Client: How does this antibody Fv sit on its target, a fatty acid kinase subunit A-like middle domain-containing protein from Bacillota?

Target: MGVHSIDAEDDQFAYRYDTQLLIERRDQDLVKIHFHTNEPWKILEYCNSIGDIFDIVVEDMIRQANGQQG

Starting design: VH: EVKLVESGGGLVAPGGSLKLSCAASGFTSNYNDMSWVRQTPEKRLEWVAYITSSGSSTYYPDTVKGRFTISRDNAKNTLYLQMSSLKSEDTAIYYCIRDENPSYYWGQGTTLTVSS VL: DVLMTQTPLSLPVSLGDQASISCRSSQTLELRPGLHSVEWYLQKPGQSPKLLIYRVSKRFSGVPDRFSGSGSGTDFTLKISRVEAEDLGVYYCFQDIFLPSTFGGGTKLEIK

Predicted complex (target, then binder):
């Protein structure tokens, strides 16, 4: 996991989505992203701007905490 | 409670092979990357294998590339490390690692000794 | 590979002292503001490493506030404001944004 973040532990998550992906950048380095965010589409867009993105997983932590599929 | 239990360590002659296993239980997410990290007798920590949550991508440092193969069976919640062409410098405690943002969850380790 | 150079290798202290441990990376660990990862671990004898600090400066749950992390770019620091006996052991910095993930060489915090 490249970049880790955590939200405050209370009755609600500060961030809703758990986003994981790999980025193959120019110069052939491989970047690992694991990030909590309310806007996974913005993280994906940024990562796509710096390399080829793959193995993308986005999980909805609020739905999971409520017993829902996410 | 969450648990990672490594097994399969032992004493192996140089050039030999060994397969490590790591049984995972109690985790609520199915979307976690996993890794193997080893600690040498000199206390250096070395990351030696990475596998994505689906198993679709793997990565190895040059020190073990071509000799070590990480794999996973998500139906059994089990991670594997197949090691071959073992060298004395592979002697270490091998830890199973699960990415549980914000931290990695570490098993207790299993010991590989490569000695003639 | 990203080299993580950790200093000092051994840090003898008296209880109650402030301690400071440095970690330098061979390339920037910050892709953009907010996308960076440096972690600090403490390993006590007979145990696996335990997380203290993530994302450079954030304390993991249950970690006392005498631990603080700071830094940016290539230079990162862990500070302990008042060392206690339970803080003794080997400290490692760690990056896992660039594969292969890499650790610093360790700093042994020990009593004088």
């Amino acid at each position: 996991m490249g970049v880790h973040s955590i939200d405050a532990e209370d009755d609600q998550f500060a961030y809703r989505y758990d986003t994981q992906l790999l980025i193959e950048r120019r110069d052939q380095d491989l970047v690992k992203i694991h990030f909590h965010t309310n806007e996974p589409w913005k993280i994906l867009e940024y990562c796509n701007s710096i390399g080829d993105i793959f193995d993308i997983v986005v999980e909805d932590m609020i739905r999971q905490a409520n017993g829902q599929q996410g | 409670e969450v648990k990672l239990v490594e097994s399969g360590g032992g004493l192996v002659a140089p050039g030999g092979s060994l397969k490590l296993s790591c049984a995972a239980s109690g985790f609520t997410s199915n979307y976690n990357d996993m890794s193997w990290v080893r600690q040498t007798p000199e206390k250096r920590l070395e990351w030696v294998a990475y596998i994505t949550s689906s198993g679709s991508s793997t990565y190895y440092p040059d020190t073990v590339k071509g000799r070590f193969t990480i794999s996973r069976d998500n139906a059994k919640n089990t991670l594997y490390l197949q090691m071959s062409s073992l060298k004395s410098e592979d002697t270490a405690i091998y830890y199973c690692i699960r990415d549980e943002n914000p931290s990695y969850y570490w098993g207790q380790g299993t010991t590989l000794t490569v000695s003639s | 590979d990203v080299l993580m150079t950790q200093t000092p290798l051994s840090l003898p202290v008296s209880l109650g002292d402030q301690a400071s441990i440095s970690c330098r990376s061979s390339q920037t660990l910050e892709l953009r503001p907010g996308l960076h990862s440096v972690e600090w671990y403490l390993q006590k004898p007979g145990q696996s490493p335990k997380l203290l600090i993530y994302r450079v400066s954030k304390r993991f749950s249950g970690v006392p506030d005498r631990f603080s992390g700071s830094g940016s770019g290539t230079d990162f620091t862990l500070k302990i404001s008042r060392v206690e006996a339970e803080d003794l052991g080997v400290y490692y910095c760690f990056q896992d944004i660039f594969l292969p993930s890499t650790f610093g060489g360790g700093t042994k915090l020990e009593i004088k």

Consultant: Structures and outcomes here are all computed, with no experiment behind them. Binder residues are marked HC or LC, numbered sequentially along each chain; unmarked residues are the target's.

LC Ile97 and Leu99 pair backbone to backbone with strand residues Lys32 and Leu30, while LC Leu35 rests against Phe35 and helical Tyr46. HC Ser56 and Ser57 hydrogen-bond to loop residue Asp55, and HC Asp99 to His4 and His34.

Client: What happens with HC Ser53 to Glu, Ser56 to Arg and Ser57 to Gly, plus LC Asp96 to Ser?

Consultant: Predicted affinity falls. No reliable pose emerges, but replacing both serines that bond to Asp55 may loosen CDR-H2.

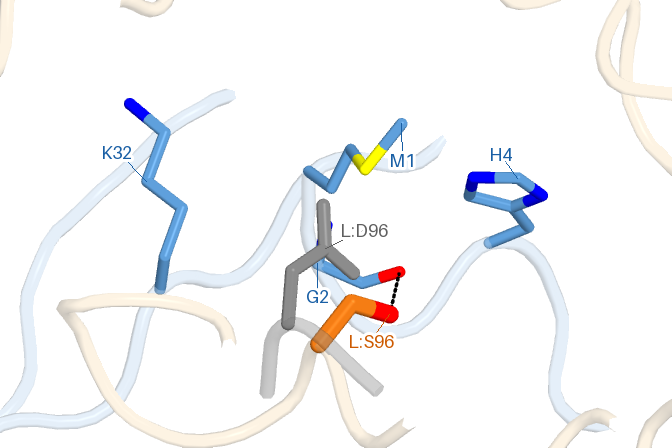
LC Asp96 to Ser near His4 and Lys32, with old side chains gray, new ones orange and target residues blue. Dashes in these pictures mark polar contacts in a single prediction; some don't hold up in repeat predictions, and the text doesn't count them.

Client: And HC Ser29 to Asn, with LC Leu31 to Pro, Gly34 to Ser and Leu35 to Gln?

Consultant: This ranks worse, with uncertain placement. Polar glutamine probably suits Phe35 and Tyr46 less than leucine does, and proline may distort the CDR-L1 backbone that bonds to Tyr46.

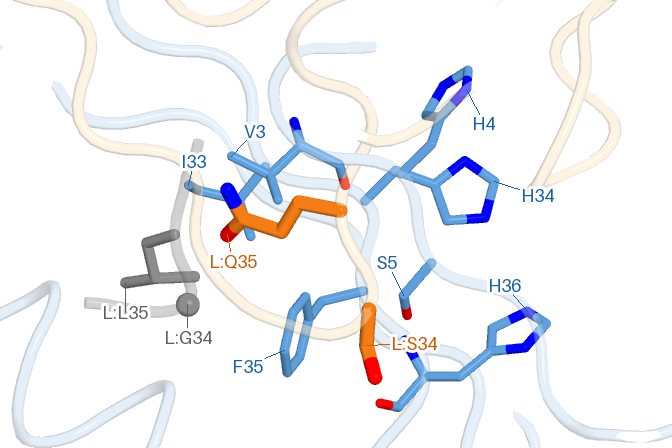
LC Leu35 to Gln and Gly34 to Ser near Ile33 and Phe35, overlaid on the earlier pose.

Client: What about HC Tyr50 to Trp, Ser57 to Ile and Asp99 to Glu, plus LC Leu31 to Glu?

Consultant: The modelled interaction gets much weaker, and no pose is trustworthy. Isoleucine lacks the hydroxyl for Asp55, and tryptophan might crowd Leu22 and Lys32.

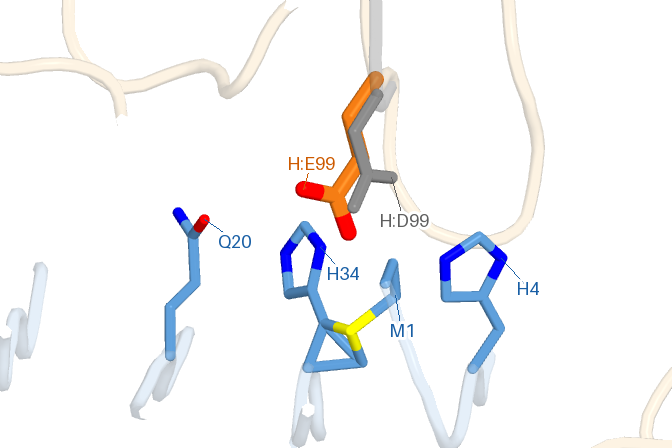
HC Asp99 to Glu near His4 and His34, overlaid on the earlier pose.

Client: Suppose we take HC Tyr31 to Asn, with LC Asp96 to His, Phe98 to His and Leu99 to Phe?

Consultant: It ranks far worse. The new contacts are unresolved, but three mutations in CDR-L3 could disturb its fit along Leu30, Val31 and Lys32.

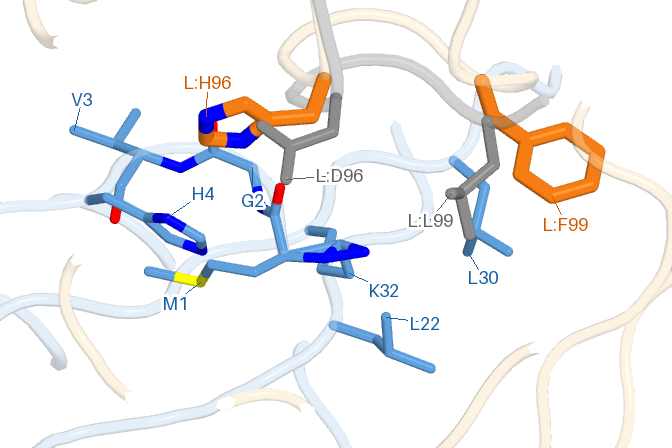
LC Asp96 to His and Leu99 to Phe near Leu30 and Lys32, overlaid on the earlier pose.

Client: How about HC Asp33 to Asn, with LC Leu31 to Asp and Ser37 to Asp?

Consultant: These are predicted to impair binding. The geometry is unclear, though HC 33 gives up a negative charge near Lys32, which may matter.

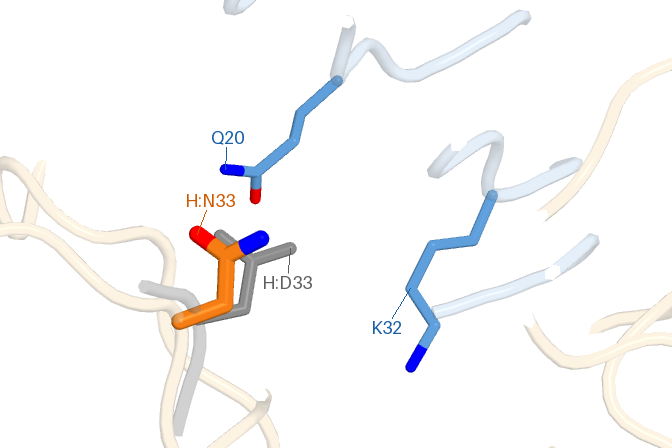
HC Asp33 to Asn near Gln20 and Lys32, overlaid on the earlier pose.

Client: And HC Tyr31 to Asn and Pro102 to Val, plus LC Tyr54 to Phe and Asp96 to Glu?

Consultant: Predicted affinity is essentially unchanged, so we keep the starting design. In a shifted pose, HC Val102 gains packing against His36, perhaps offsetting lost contacts: HC 31 leaves Gln20 and Glu59, and HC Asn101 leaves His34 and His36.

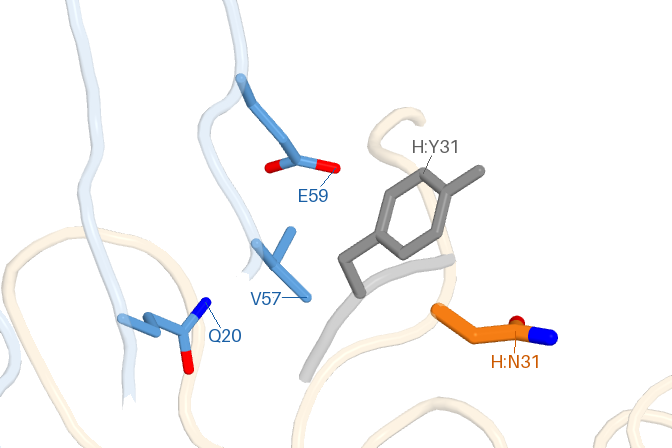
HC Tyr31 to Asn near Gln20 and Glu59.

Client: What of HC Tyr59 to Asn and Asn101 to Gln, with LC Leu31 to Met and Phe98 to Asp?

Consultant: Predicted affinity drops sharply, with no dependable pose. Aromatic rings against Leu30 and Val31 give way to small polar groups, plausibly poor partners for hydrophobic residues.

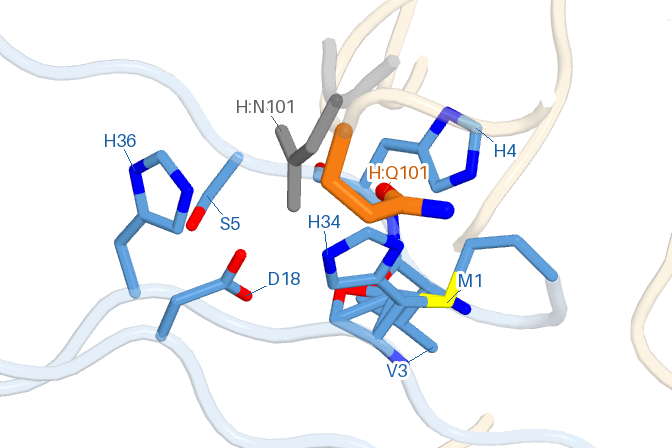
HC Asn101 to Gln near His34 and His36, overlaid on the earlier pose.

Client: And a round of HC Asp33 to Gly and Asp99 to Arg, plus LC Ile97 to Lys?

Consultant: It is predicted to bind far more weakly. Placement is doubtful, but removing two acids and adding two bases near Lys32 suggests charge repulsion.

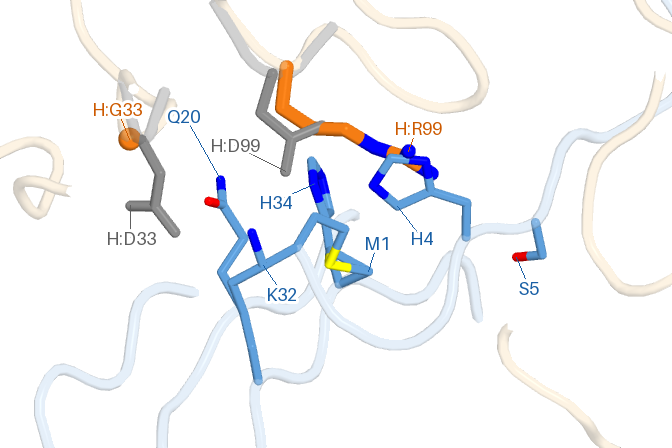
HC Asp99 to Arg and Asp33 to Gly near Lys32 and His34, overlaid on the earlier pose.

Client: What about HC Ser56 to Lys, Asp99 to Gln and Glu100 to Tyr?

Consultant: Predicted affinity rises, making this the best design so far. HC Gln99 trades the histidine hydrogen bonds for one to Lys32, still lying against His34. The binder shifts, and HC Asp33 forms a salt bridge with Lys32. HC Lys56 only grazes Asp55, but HC Thr52 and Ser54 now bond to it. HC Tyr100 makes no lasting contact, so the gain may come from the reseating.

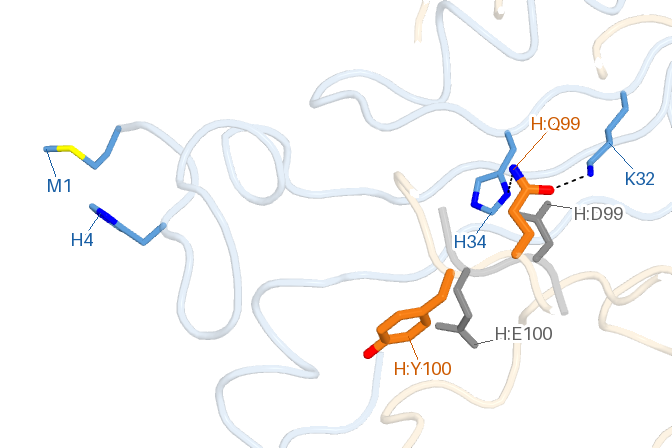
HC Asp99 to Gln and Glu100 to Tyr near Lys32 and His34.

Client: From there, HC Ser29 to Tyr, Tyr31 to Asn, Asp33 to Asn and Thr52 to Ser?

Consultant: The modelled interaction weakens. HC Asn33 bonds to Gln20 but forfeits the salt bridge, and HC 29 loses its bond to Glu59. HC Ser52, lacking threonine's methyl, keeps its Asp55 bond but no longer packs against Leu22.

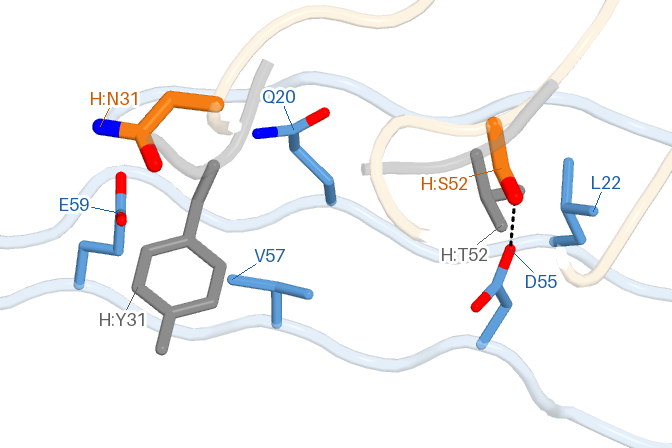
HC Tyr31 to Asn and Thr52 to Ser near Gln20, Leu22, Asp55 and Glu59.

Client: And HC Tyr31 to Asn, Met34 to Ser and Pro102 to Ile, with LC Phe98 to Leu?

Consultant: This ranks better and becomes the best design so far. With the pose adjusted, HC Asn31 adds hydrogen bonds to Asp18, Gln20 and Glu59, and HC Ile102 reaches Asp11 as well as Gln12. LC Leu98 only brushes Val31, and HC Ser34 has no steady contact. Asparagine at HC 31 also appears in rounds without gains, so any benefit seems to depend on its surroundings.

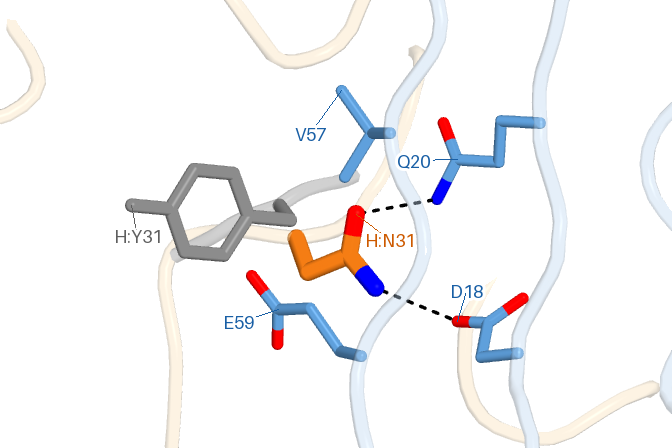
HC Tyr31 to Asn near Asp18, Gln20 and Glu59.

Client: What about HC Ser29 to Lys and Gln99 to Asn, plus LC Leu31 to Val and Ser61 to Val?

Consultant: Predicted affinity falls. HC Lys29 gains salt bridges with Asp18 and Glu59, but the shorter HC Asn99 misses Lys32. CDR-L1 also loses its Tyr46 bond and LC Leu35's packing on Phe35 and Tyr46. Those losses apparently outweigh the new charge pairs.

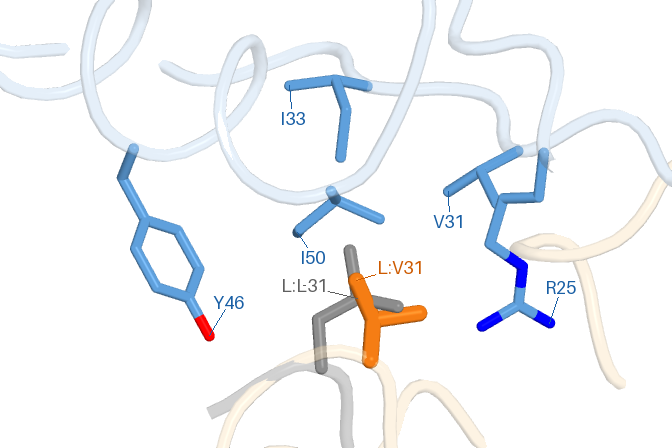
LC Leu31 to Val near Val31 and Tyr46.

Client: And HC Ser57 to Thr and Asn101 to Leu, with LC Pro33 to Lys and Ile97 to Thr?

Consultant: It is predicted to bind more tightly and is now the best design so far. HC Leu101 extends the packing from Gln12 to His36 and Met61. HC Thr57 keeps both Asp55 bonds and adds contact with Leu22. LC Thr97 retains the backbone pairing, while LC Lys33 skims the helix. Added nonpolar contact is a likely explanation, though no mutation is isolated.

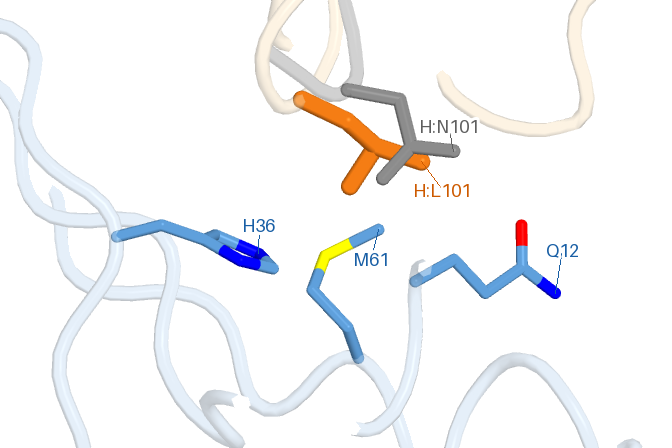
HC Asn101 to Leu near Gln12, His36 and Met61.

Client: Then HC Asn31 to His and Asp33 to Asn, plus LC Arg32 to Ala and His36 to Gln?

Consultant: This ranks worse. HC His31 drops the bonds to Gln20 and Glu59, and HC Asn33 loses Lys32 and His34. LC Ala32 still touches Tyr46, whose backbone bond passes to LC Leu31, so the HC losses look more important.

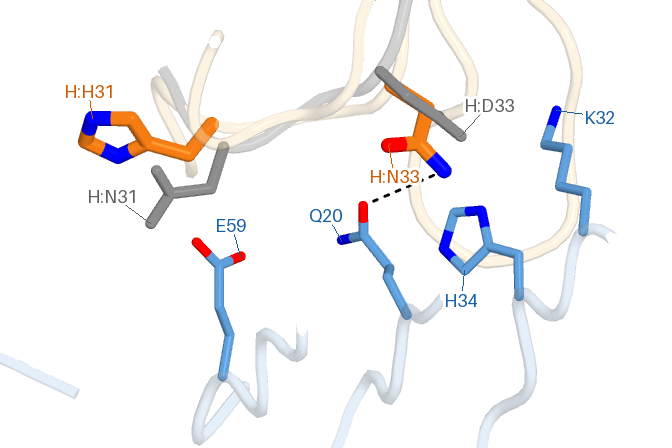
HC Asp33 to Asn and Asn31 to His near Gln20, Lys32, His34 and Glu59.

Client: How about HC Thr52 to Ser, Lys56 to Gly, Gln99 to Asp and Leu101 to Asn?

Consultant: The modelled interaction becomes far weaker. HC Asp99 gains a salt bridge with Lys32 and bonds to His4 and His34 as the binder shifts. However, HC Asn101 abandons Gln12, His36 and Met61, and HC Ser52 leaves Leu22. The polar gains seemingly cannot replace that packing.

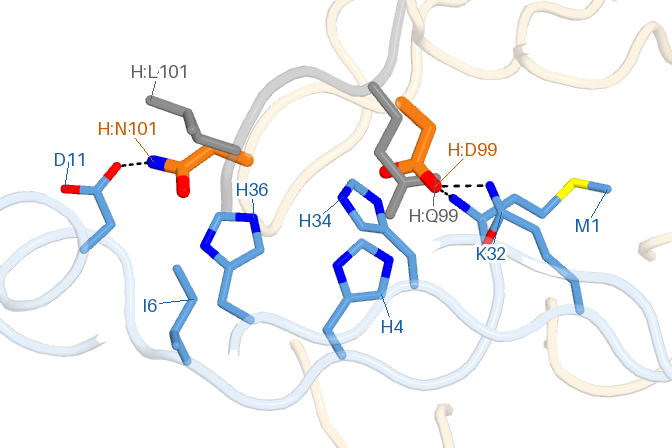
HC Leu101 to Asn and Gln99 to Asp near His4, Lys32, His34 and His36.

Client: And HC Thr57 to Asn and Tyr59 to Ser, with LC Lys58 to Thr and Asp96 to Thr?

Consultant: These are predicted to impair binding severely. The binder sits differently altogether: HC 57 leaves Asp55 and Leu22, HC 59 leaves Leu30, and LC 96 loses its salt bridge with Lys32. Removing several anchors together probably unseats it.

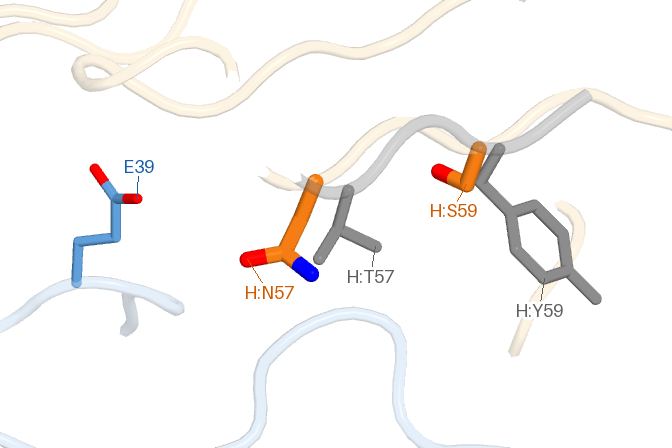
HC Thr57 to Asn and Tyr59 to Ser with Glu39, the old binder overlaid on the new pose.

Client: Which design comes out on top?

Consultant: The one combining HC Asn31, Ser34, Lys56, Thr57, Gln99, Tyr100, Leu101 and Ile102 with LC Lys33, Thr97 and Leu98. It ranks far better than the start, with moderate confidence in its predicted interface.

Final design: VH: EVKLVESGGGLVAPGGSLKLSCAASGFTSNNNDSSWVRQTPEKRLEWVAYITSSGKTTYYPDTVKGRFTISRDNAKNTLYLQMSSLKSEDTAIYYCIRQYLISYYWGQGTTLTVSS VL: DVLMTQTPLSLPVSLGDQASISCRSSQTLELRKGLHSVEWYLQKPGQSPKLLIYRVSKRFSGVPDRFSGSGSGTDFTLKISRVEAEDLGVYYCFQDTLLPSTFGGGTKLEIK

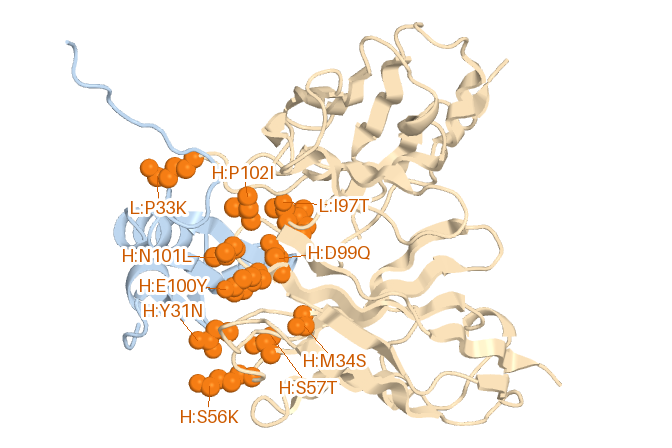
The whole final complex, target pale blue and binder pale orange, with side chains that differ from the start as orange spheres.

Client: What does this target want from a binder?

Consultant: The predictions favor surrounding Lys32 with acids at HC 33 and LC 96 and a glutamine at HC 99, while LC 97 and 99 pair with the strand's backbone. They favor small hydrogen-bonding side chains at HC 29 and 31 for Glu59, and hydroxyls at HC 52, 54 and 57 for Asp55, with threonines at 52 and 57 also covering Leu22.

Packing comes from HC Leu101 on His36 and Met61, HC Tyr59 and LC Leu99 on Leu30, and LC Leu35 on Phe35 and Tyr46. Although every round mixes mutations, the predictions argue against neutralizing HC Asp33, adding positive charge near Lys32, or trading these packing residues for polar ones.